Q: The target is the UPF0102 protein AUR04nite_35040 from Micrococcaceae: MSKTEQQLLGDRGEQAATDFLRQRGYTILDRNWRCKSGELDLIVQDAVGRYIGVEVKTRSSKRYGTGFEAVNSAKYRRLQRLMILWGKSHQTYIAQVRIDVVEVYVLVQGGIVIEHLEDVRS

The starting binder is a nanobody, numbered sequentially along its chain: QVQLVESGGGSVQAGGSLRLSCAASGNISSIKTMGWFRQGPGKEREGVASIDLRAGITYYTDSVKGRFTISQDNAKNTIYLQMNSLKPEDTAMYFCAGANGYVINFTDASIIKYWGRGTQVTVSS

Computed backbone of the complex, before any changes:
Amino acid sequence: MSKTEQQLLGDRGEQAATDFLRQRGYTILDRNWRCKSGELDLIVQDAVGRYIGVEVKTRSSKRYGTGFEAVNSAKYRRLQRLMILWGKSHQTYIAQVRIDVVEVYVLVQGGIVIEHLEDVRS
Amino acid sequence: QVQLVESGGGSVQAGGSLRLSCAASGNISSIKTMGWFRQGPGKEREGVASIDLRAGITYYTDSVKGRFTISQDNAKNTIYLQMNSLKPEDTAMYFCAGANGYVINFTDASIIKYWGRGTQVTVSS
């Protein structure tokens, strides 16, 4: 897959994850937030006010059905730290960090299948 | 092992109504989306309607919007398809379908992991 095709696939995946979460009552607070320590794909808030960092993984249709991939302990700790840094930069106290994973499968005919792994912990 | 069992098919005159049921049993906890495909004579199998079992969000193909309603009874692990104002072109074998992911457009049969045996719907003019 060419670099341009990978970029387009990732963009579709992030938009699909955003639309999916909005339909299910999440508020999108930020996208692709960057700092010196790294990047967060999505920061969202659920209906009861929890702040959630969302890692978005976009895959081709040939990966669908092979099982989900967990976030390893090092990645999880980094995402937690990034969420705290995001809170500081937005003058927002995050009492409890929650990390979700959204896996987006883009099908050959253009359809989308989503797997949403809530509150992943290593 | 997942089993999907359809019921409620039959023959009806144009303008009539039928209600299809699909009961899911077995290791069904992984199923996130359920719905219906249909296959008419000499035609490809096409998606009809689906429901996100957790959120209740529905999808309908354009040709059935306003006439068909999908619903669920989570206590019975059953979905229903209420088919009103039936037309001869609705004549098809209707298949219950289940997927392990949240399907945004329920049109691609390749993402369906579980199929029922089908129930025939025949609409006479």

A: All structures and shifts in binding described here are computed predictions, not measurements.

Q: The binder's Y102 rests against target F20 and I114 and shares a backbone hydrogen bond with I114. Is the binder worse after Y102F?

A: Yes, it is predicted to bind worse. F102 keeps those contacts, but the binder's G101 loses its backbone hydrogen bond to target Y64. The tyrosine hydroxyl may help position this loop, CDR3.

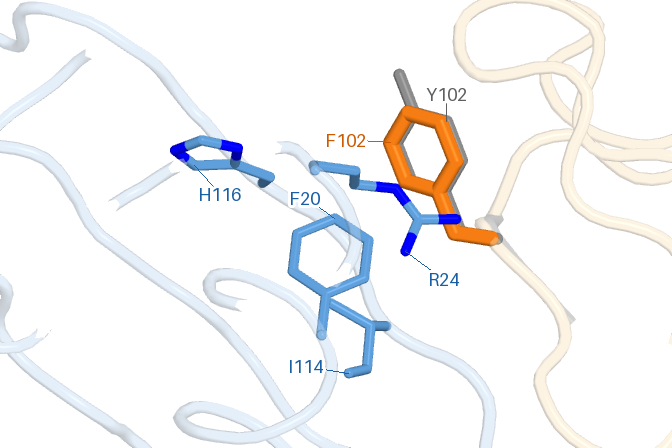
Y102F beside target F20, R24, I114 and H116, with the old side chain gray, the new one orange and target residues blue. Here and below, any dashes link polar atoms that lie close in one sampled model; the text follows the consensus of the predictions, so the two can differ.

Q: What is the net effect of Y102V, which removes the ring lying against target F20 and I114?

A: A net loss in predicted binding. Valine still reaches target F20 and bonds to the I114 backbone, but the packing against I114 goes, as does the hydrogen bond to target Y64. It is probably too short to cover this hydrophobic patch.

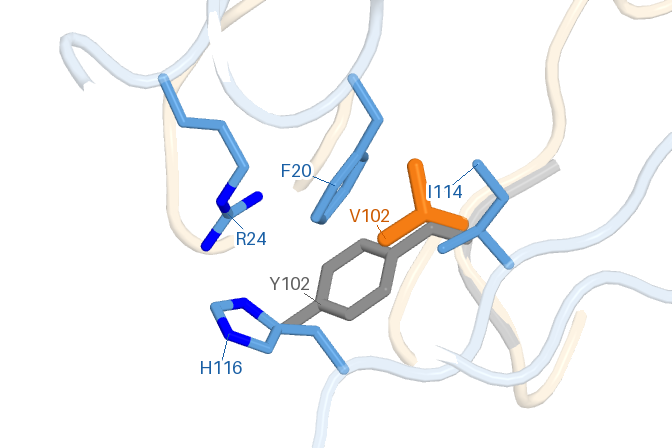
Y102V near target F20, R24, I114 and H116.

Q: Binder I57 leans on target Q23 and R24, while A109 has no steady partner. Is I57T+A109P likely to gain or lose affinity?

A: Likely to lose a great deal, and no reliable bound arrangement emerges. Threonine offers the target helix less hydrophobic surface and proline restricts the backbone, but this round cannot separate their effects.

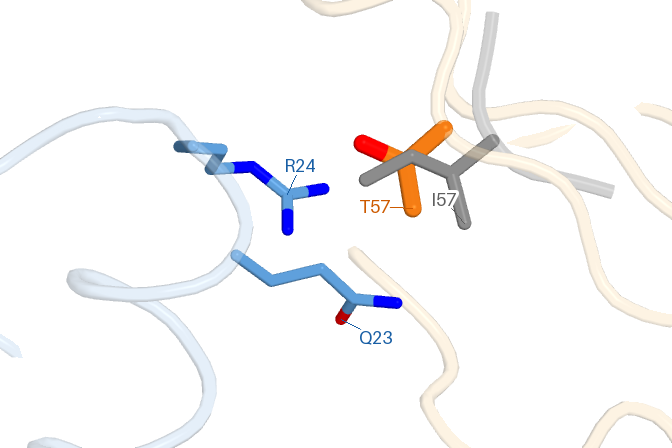
I57T beside target Q23 and R24.

Q: Should we expect improvement from I57S+Y102F+D108M? Binder I57 meets target Q23 and R24, Y102 covers target F20 and I114, and D108 touches target L107.

A: No, expect a steep decline, with the binder's placement uncertain. Y102F is already unfavorable alone, and a small polar serine may further weaken the contact with the helix.

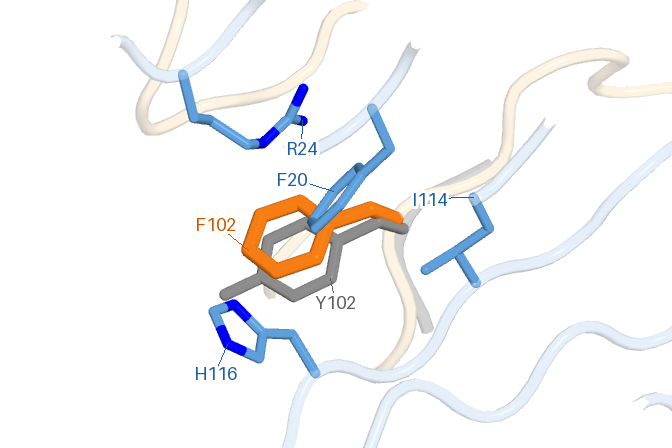
The Y102F change, with target F20, R24, I114 and H116.

Q: Binder I111 sits against target Y64, L107 and V113. Is binding worse after Y102F+I111F, which also alters the ring over target F20 and I114?

A: Yes, modelled binding is worse. F102 keeps its partners, and F111 adds target S61 and I112 to its own. Touching more residues does not rescue a design carrying Y102F, though the effect of I111F alone is unknown.

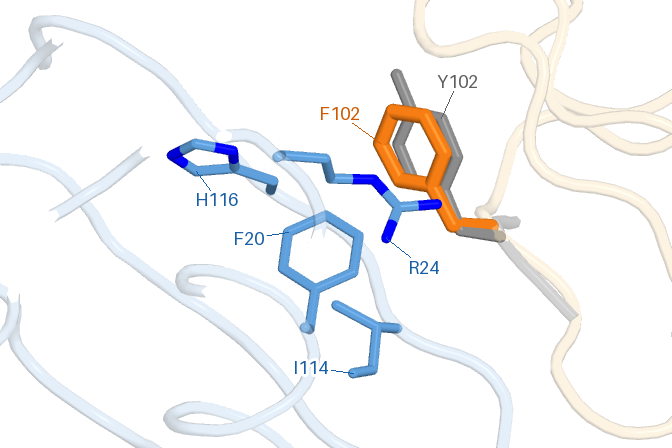
Y102F shown among target F20, R24, I114 and H116.

Q: In CDR2, binder D52 forms a salt bridge with target R24. What is the net effect of D52Y?

A: A large predicted loss, with no dependable picture of the complex. Tyrosine removes the negative charge and adds bulk, so the result suggests that the arginine needs an acidic partner here.

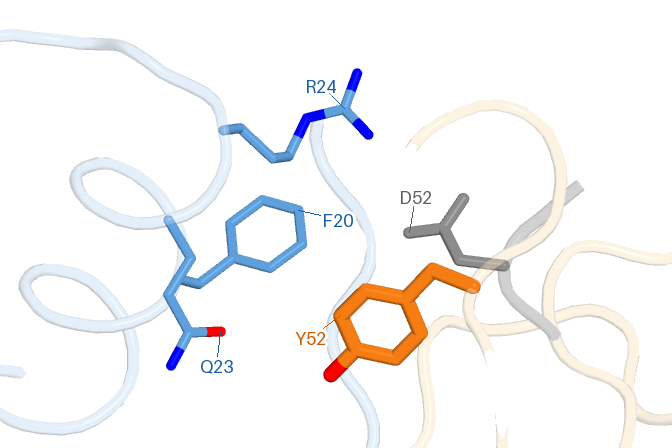
D52Y near target F20, Q23 and R24.

Q: D52P+A99Y+D108Q alters the binder's bridge to target R24, a glancing contact with target Y64 and the packing against target L107, respectively. Is affinity likely to rise or fall?

A: Likely to fall sharply. The binder cannot be placed with confidence. Losing the acid at position 52 is a plausible cause, as in the previous round, although the other changes may contribute.

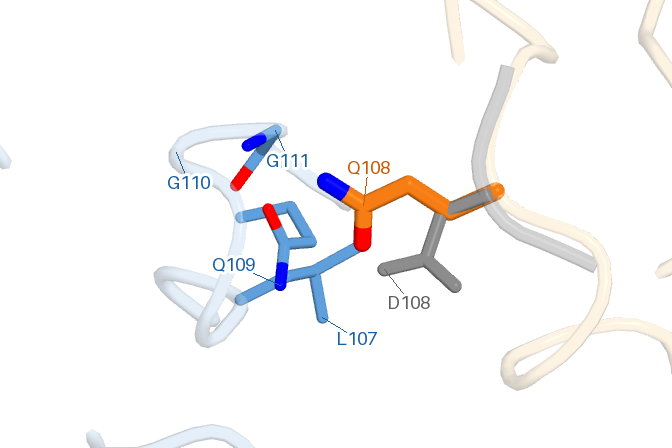
D108Q overlaid on the parent's pose, beside target L107, Q109, G110 and G111.

Q: Binder I104 pairs its backbone with target I112 and nestles against target I112 and I114. Should I57V+I104T+D108W help, given that it also alters contacts with target Q23, R24 and L107?

A: No, expect much weaker binding, with no trustworthy contacts to inspect. Threonine brings a hydroxyl to a hydrophobic site and tryptophan needs far more room than aspartate, so either might disturb the fit.

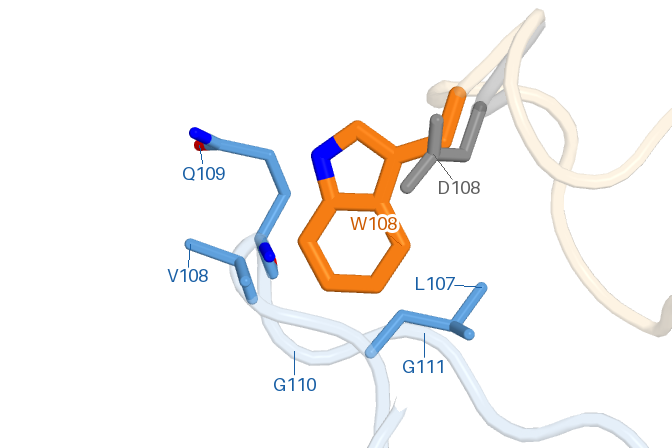
D108W overlaid on the parent's pose, along target L107 through G111.

Q: Binder R54 makes a salt bridge with target E118, while Y102 and I104 bond to the target strand at I114 and I112. Is the binder worse after R54N+Y102V+I104L?

A: Yes, far worse in the prediction, and its position is unresolved. Y102V is unfavorable by itself, and reshaping a second residue along the same strand may compound that.

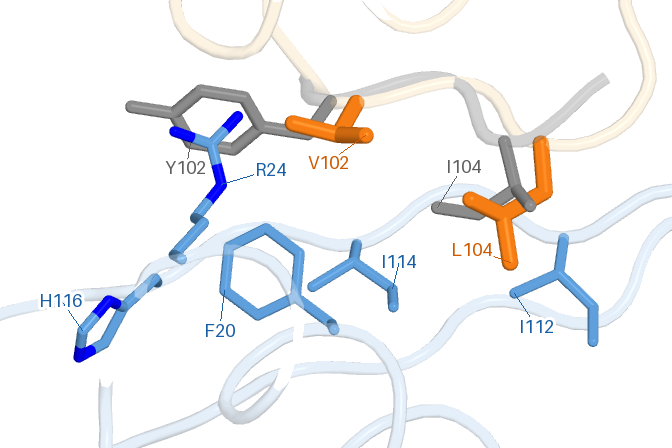
Y102V+I104L with target F20, R24, I112, I114 and H116.

Q: What is the net effect of R54D+A55V+A99V? Binder R54 pairs with target E118, A55 grazes target R24, and A99 grazes target Y64.

A: A net gain in predicted binding, so this becomes the parent sequence. Binder V55 and Y102 now press against target R24, D54 has no steady partner, and V99 still only brushes target Y64. Binder I57 leaves R24, and G101 loses its hydrogen bond to Y64. Better packing and more negative charge near the arginine may outweigh the lost contacts, but no single change can take the credit.

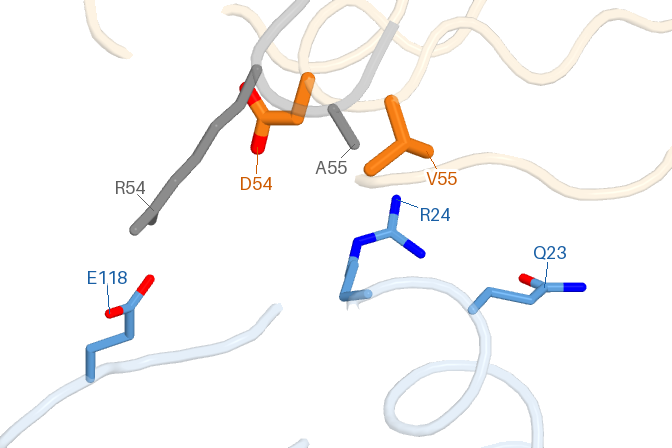
R54D+A55V with target Q23, R24 and E118.

Q: Binder V55 now lies against target R24, and G101 skims target Y64, V113, I114 and E115. Is V55I+G101A likely to gain or lose affinity?

A: Likely to gain, and both changes join the parent sequence. I55 stays on target R24, while A101 settles against target Y64. Each adds a single carbon, perhaps filling a small gap, and alanine may also steady the loop.

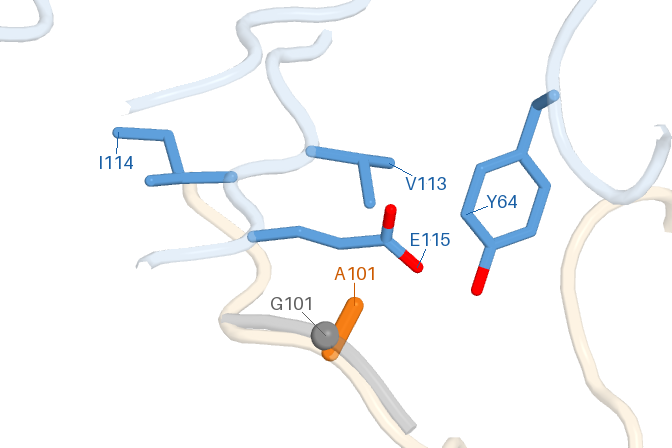
G101A beside target Y64, V113, I114 and E115.

Q: Binder D52 still bridges to target R24, and I104 holds target I112 through both backbone and side chain. Should we expect D52N+I104H to improve binding?

A: No, expect a large decline, with no convincing bound structure. Asparagine keeps roughly the shape of aspartate without its charge, and histidine puts a polar ring in a hydrophobic spot. Two anchors may be weakened at once.

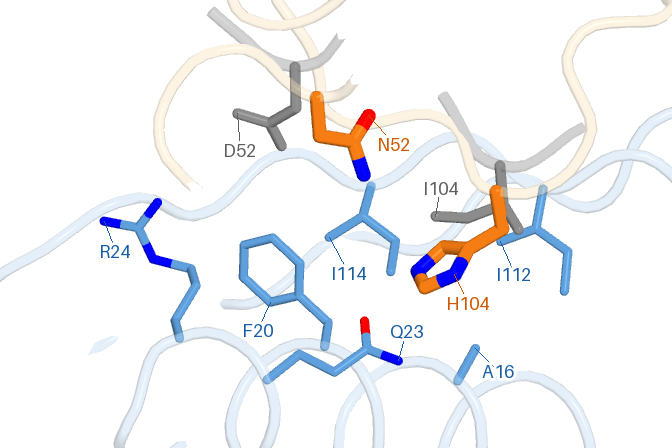
D52N+I104H with target F20, Q23, R24, I112 and I114.

Q: Binder A101 touches target Y64, and Y102 spans target F20, R24 and I114. Does A101Y+Y102F bind worse than the parent sequence?

A: Yes, it is predicted to bind far worse. Y101 lies against target V113 and E115 instead of Y64. F102 keeps its other contacts, including the backbone bond, but stops packing against target I114. A bulky residue at 101 may displace the loop, adding to the likely cost of Y102F.

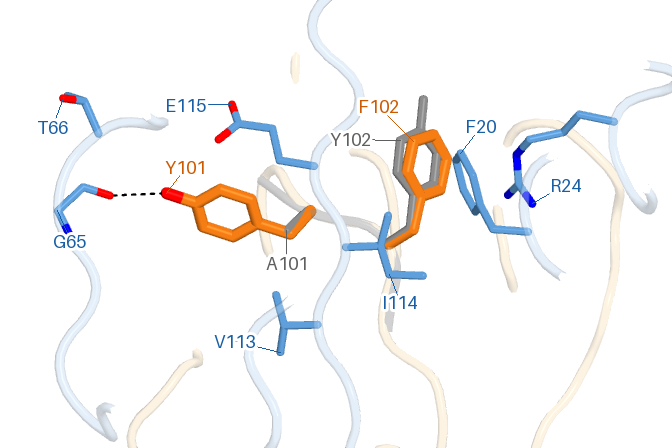
A101Y+Y102F near target F20, R24, V113, I114 and E115.

Q: What is the net effect of D52E, which lengthens the binder's acid paired with target R24?

A: A net gain in computed binding, and E52 enters the parent sequence. The salt bridge remains, so the partner is unchanged. The extra methylene may allow better geometry, and a need for charge fits the poor predictions for designs with tyrosine, proline or asparagine here.

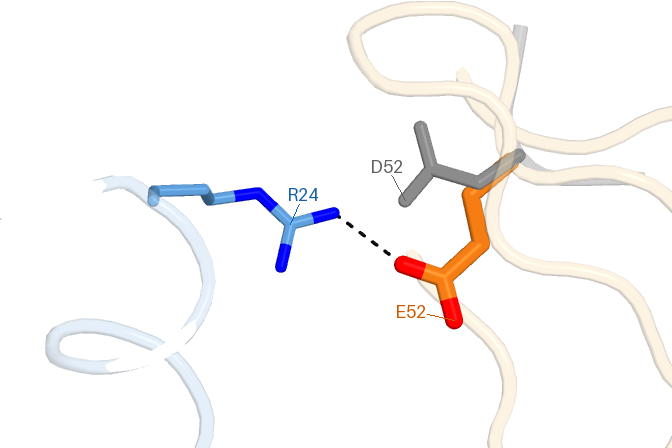
D52E beside target R24.

Q: Binder I28 in CDR1, and F106 and A109 in CDR3, make no lasting contact with the target. Is I28V+F106M+A109P likely to gain or lose affinity?

A: Likely neither. Predicted affinity holds, and the parent sequence stays as it is. The new residues also lack steady partners, although binder V103 picks up contact with target V113. Proline being tolerated here points toward I57T as the trouble in I57T+A109P, though the parent differs.

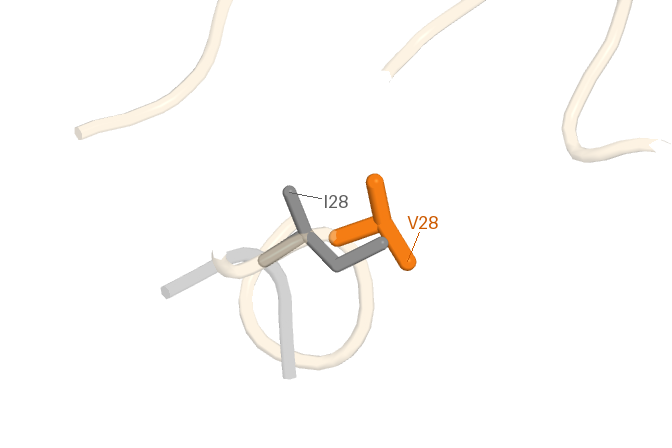
I28V, with no target residue near enough to draw.

Q: Binder I104 is paired with target I112, and D108 rests on target L107. Should I104V+D108G improve the binder?

A: No, expect a decline. V104 keeps both the backbone bond and the packing, and binder V99 gains contact with target Y64, but G108 lets go of target L107. That loss, a more flexible loop or the smaller side chain at 104 could be responsible.

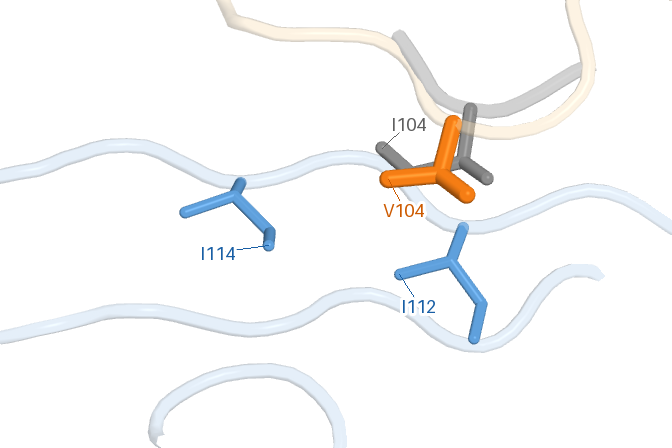
I104V beside target I112 and I114.

Q: Is the binder worse after A101L+I104Y, which enlarges the residues lying on target Y64 and I112, respectively?

A: Yes, predicted binding is far worse. L101 reaches target Y64, G65, V113 and E115, while Y104 keeps its hold on target I112 and adds a hydrogen bond to target Q23. These contacts do not explain the loss, though crowding is possible.

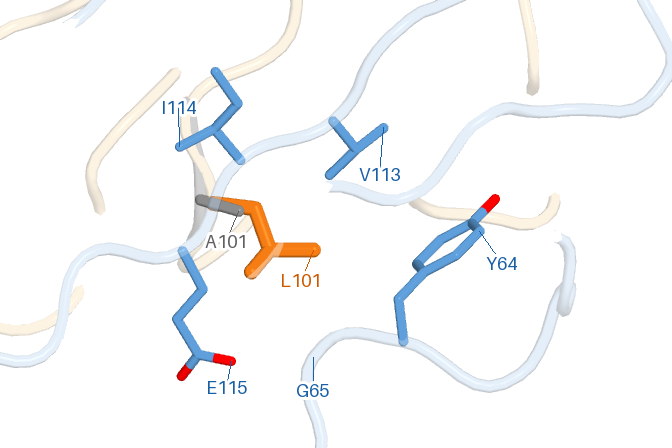
A101L among target Y64, G65, V113, I114 and E115.

Q: What is the net effect of A101W+Y102L+I104M? Binder A101 meets target Y64, Y102 covers target F20, R24 and I114, and I104 holds target I112.

A: A large predicted loss, with no well-defined docking. Tryptophan may be too big at 101, in line with the tyrosine and leucine variants, but each of those designs also alters a residue paired with the target strand.

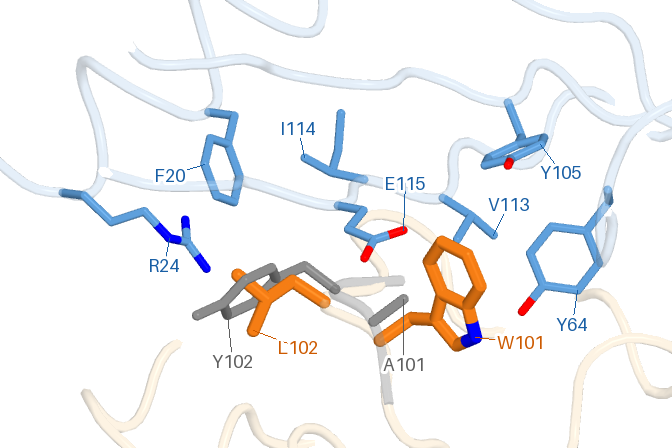
A101W+Y102L near target F20, R24, Y64, V113, I114 and E115.

Q: Which design comes out best overall?

A: The one carrying D52E+R54D+A55I+A99V+G101A, which is predicted to bind far better than the start, with a confidently modelled interface: QVQLVESGGGSVQAGGSLRLSCAASGNISSIKTMGWFRQGPGKEREGVASIELDIGITYYTDSVKGRFTISQDNAKNTIYLQMNSLKPEDTAMYFCAGVNAYVINFTDASIIKYWGRGTQVTVSS

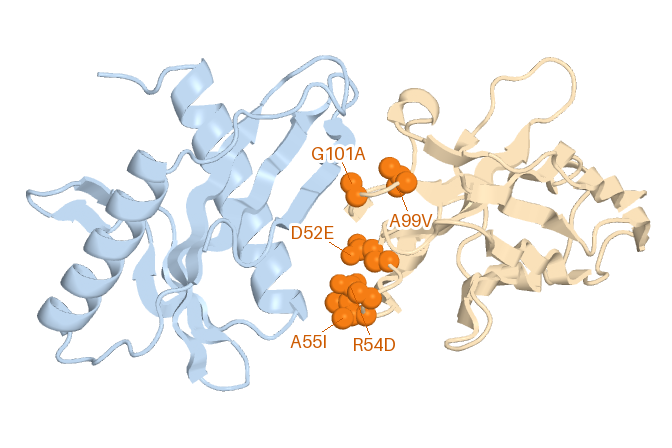
The whole final complex, with the target pale blue, the binder pale orange and side chains that differ from the start as orange spheres.

Q: What does this target want from a binder?

A: The predictions favor acidic and hydrophobic side chains around R24 on the target helix. Glutamate is the best residue tried at binder position 52, and in the final complex both E52 and D54 form salt bridges with that arginine. Binder I55 lies against target Q23 and R24, and I57 against target Q23. The original bridge to target E118 appears dispensable.

In CDR3, they favor backbone pairing with the target strand, supported by tyrosine at 102 over target F20, R24 and I114, and by isoleucine at 104 against target I112. The binder's small A101 and hydrophobic I111 meet target Y64, while D108 rests on target L107.

They disfavor losing the acid at binder position 52 or replacing Y102. On evidence from combined changes only, they also disfavor bulk at 101, smaller residues at 57, and substitutions at 104 or 108. Modest increases in size that preserve the chemistry appear to suit this surface better than large side chains that touch more of it.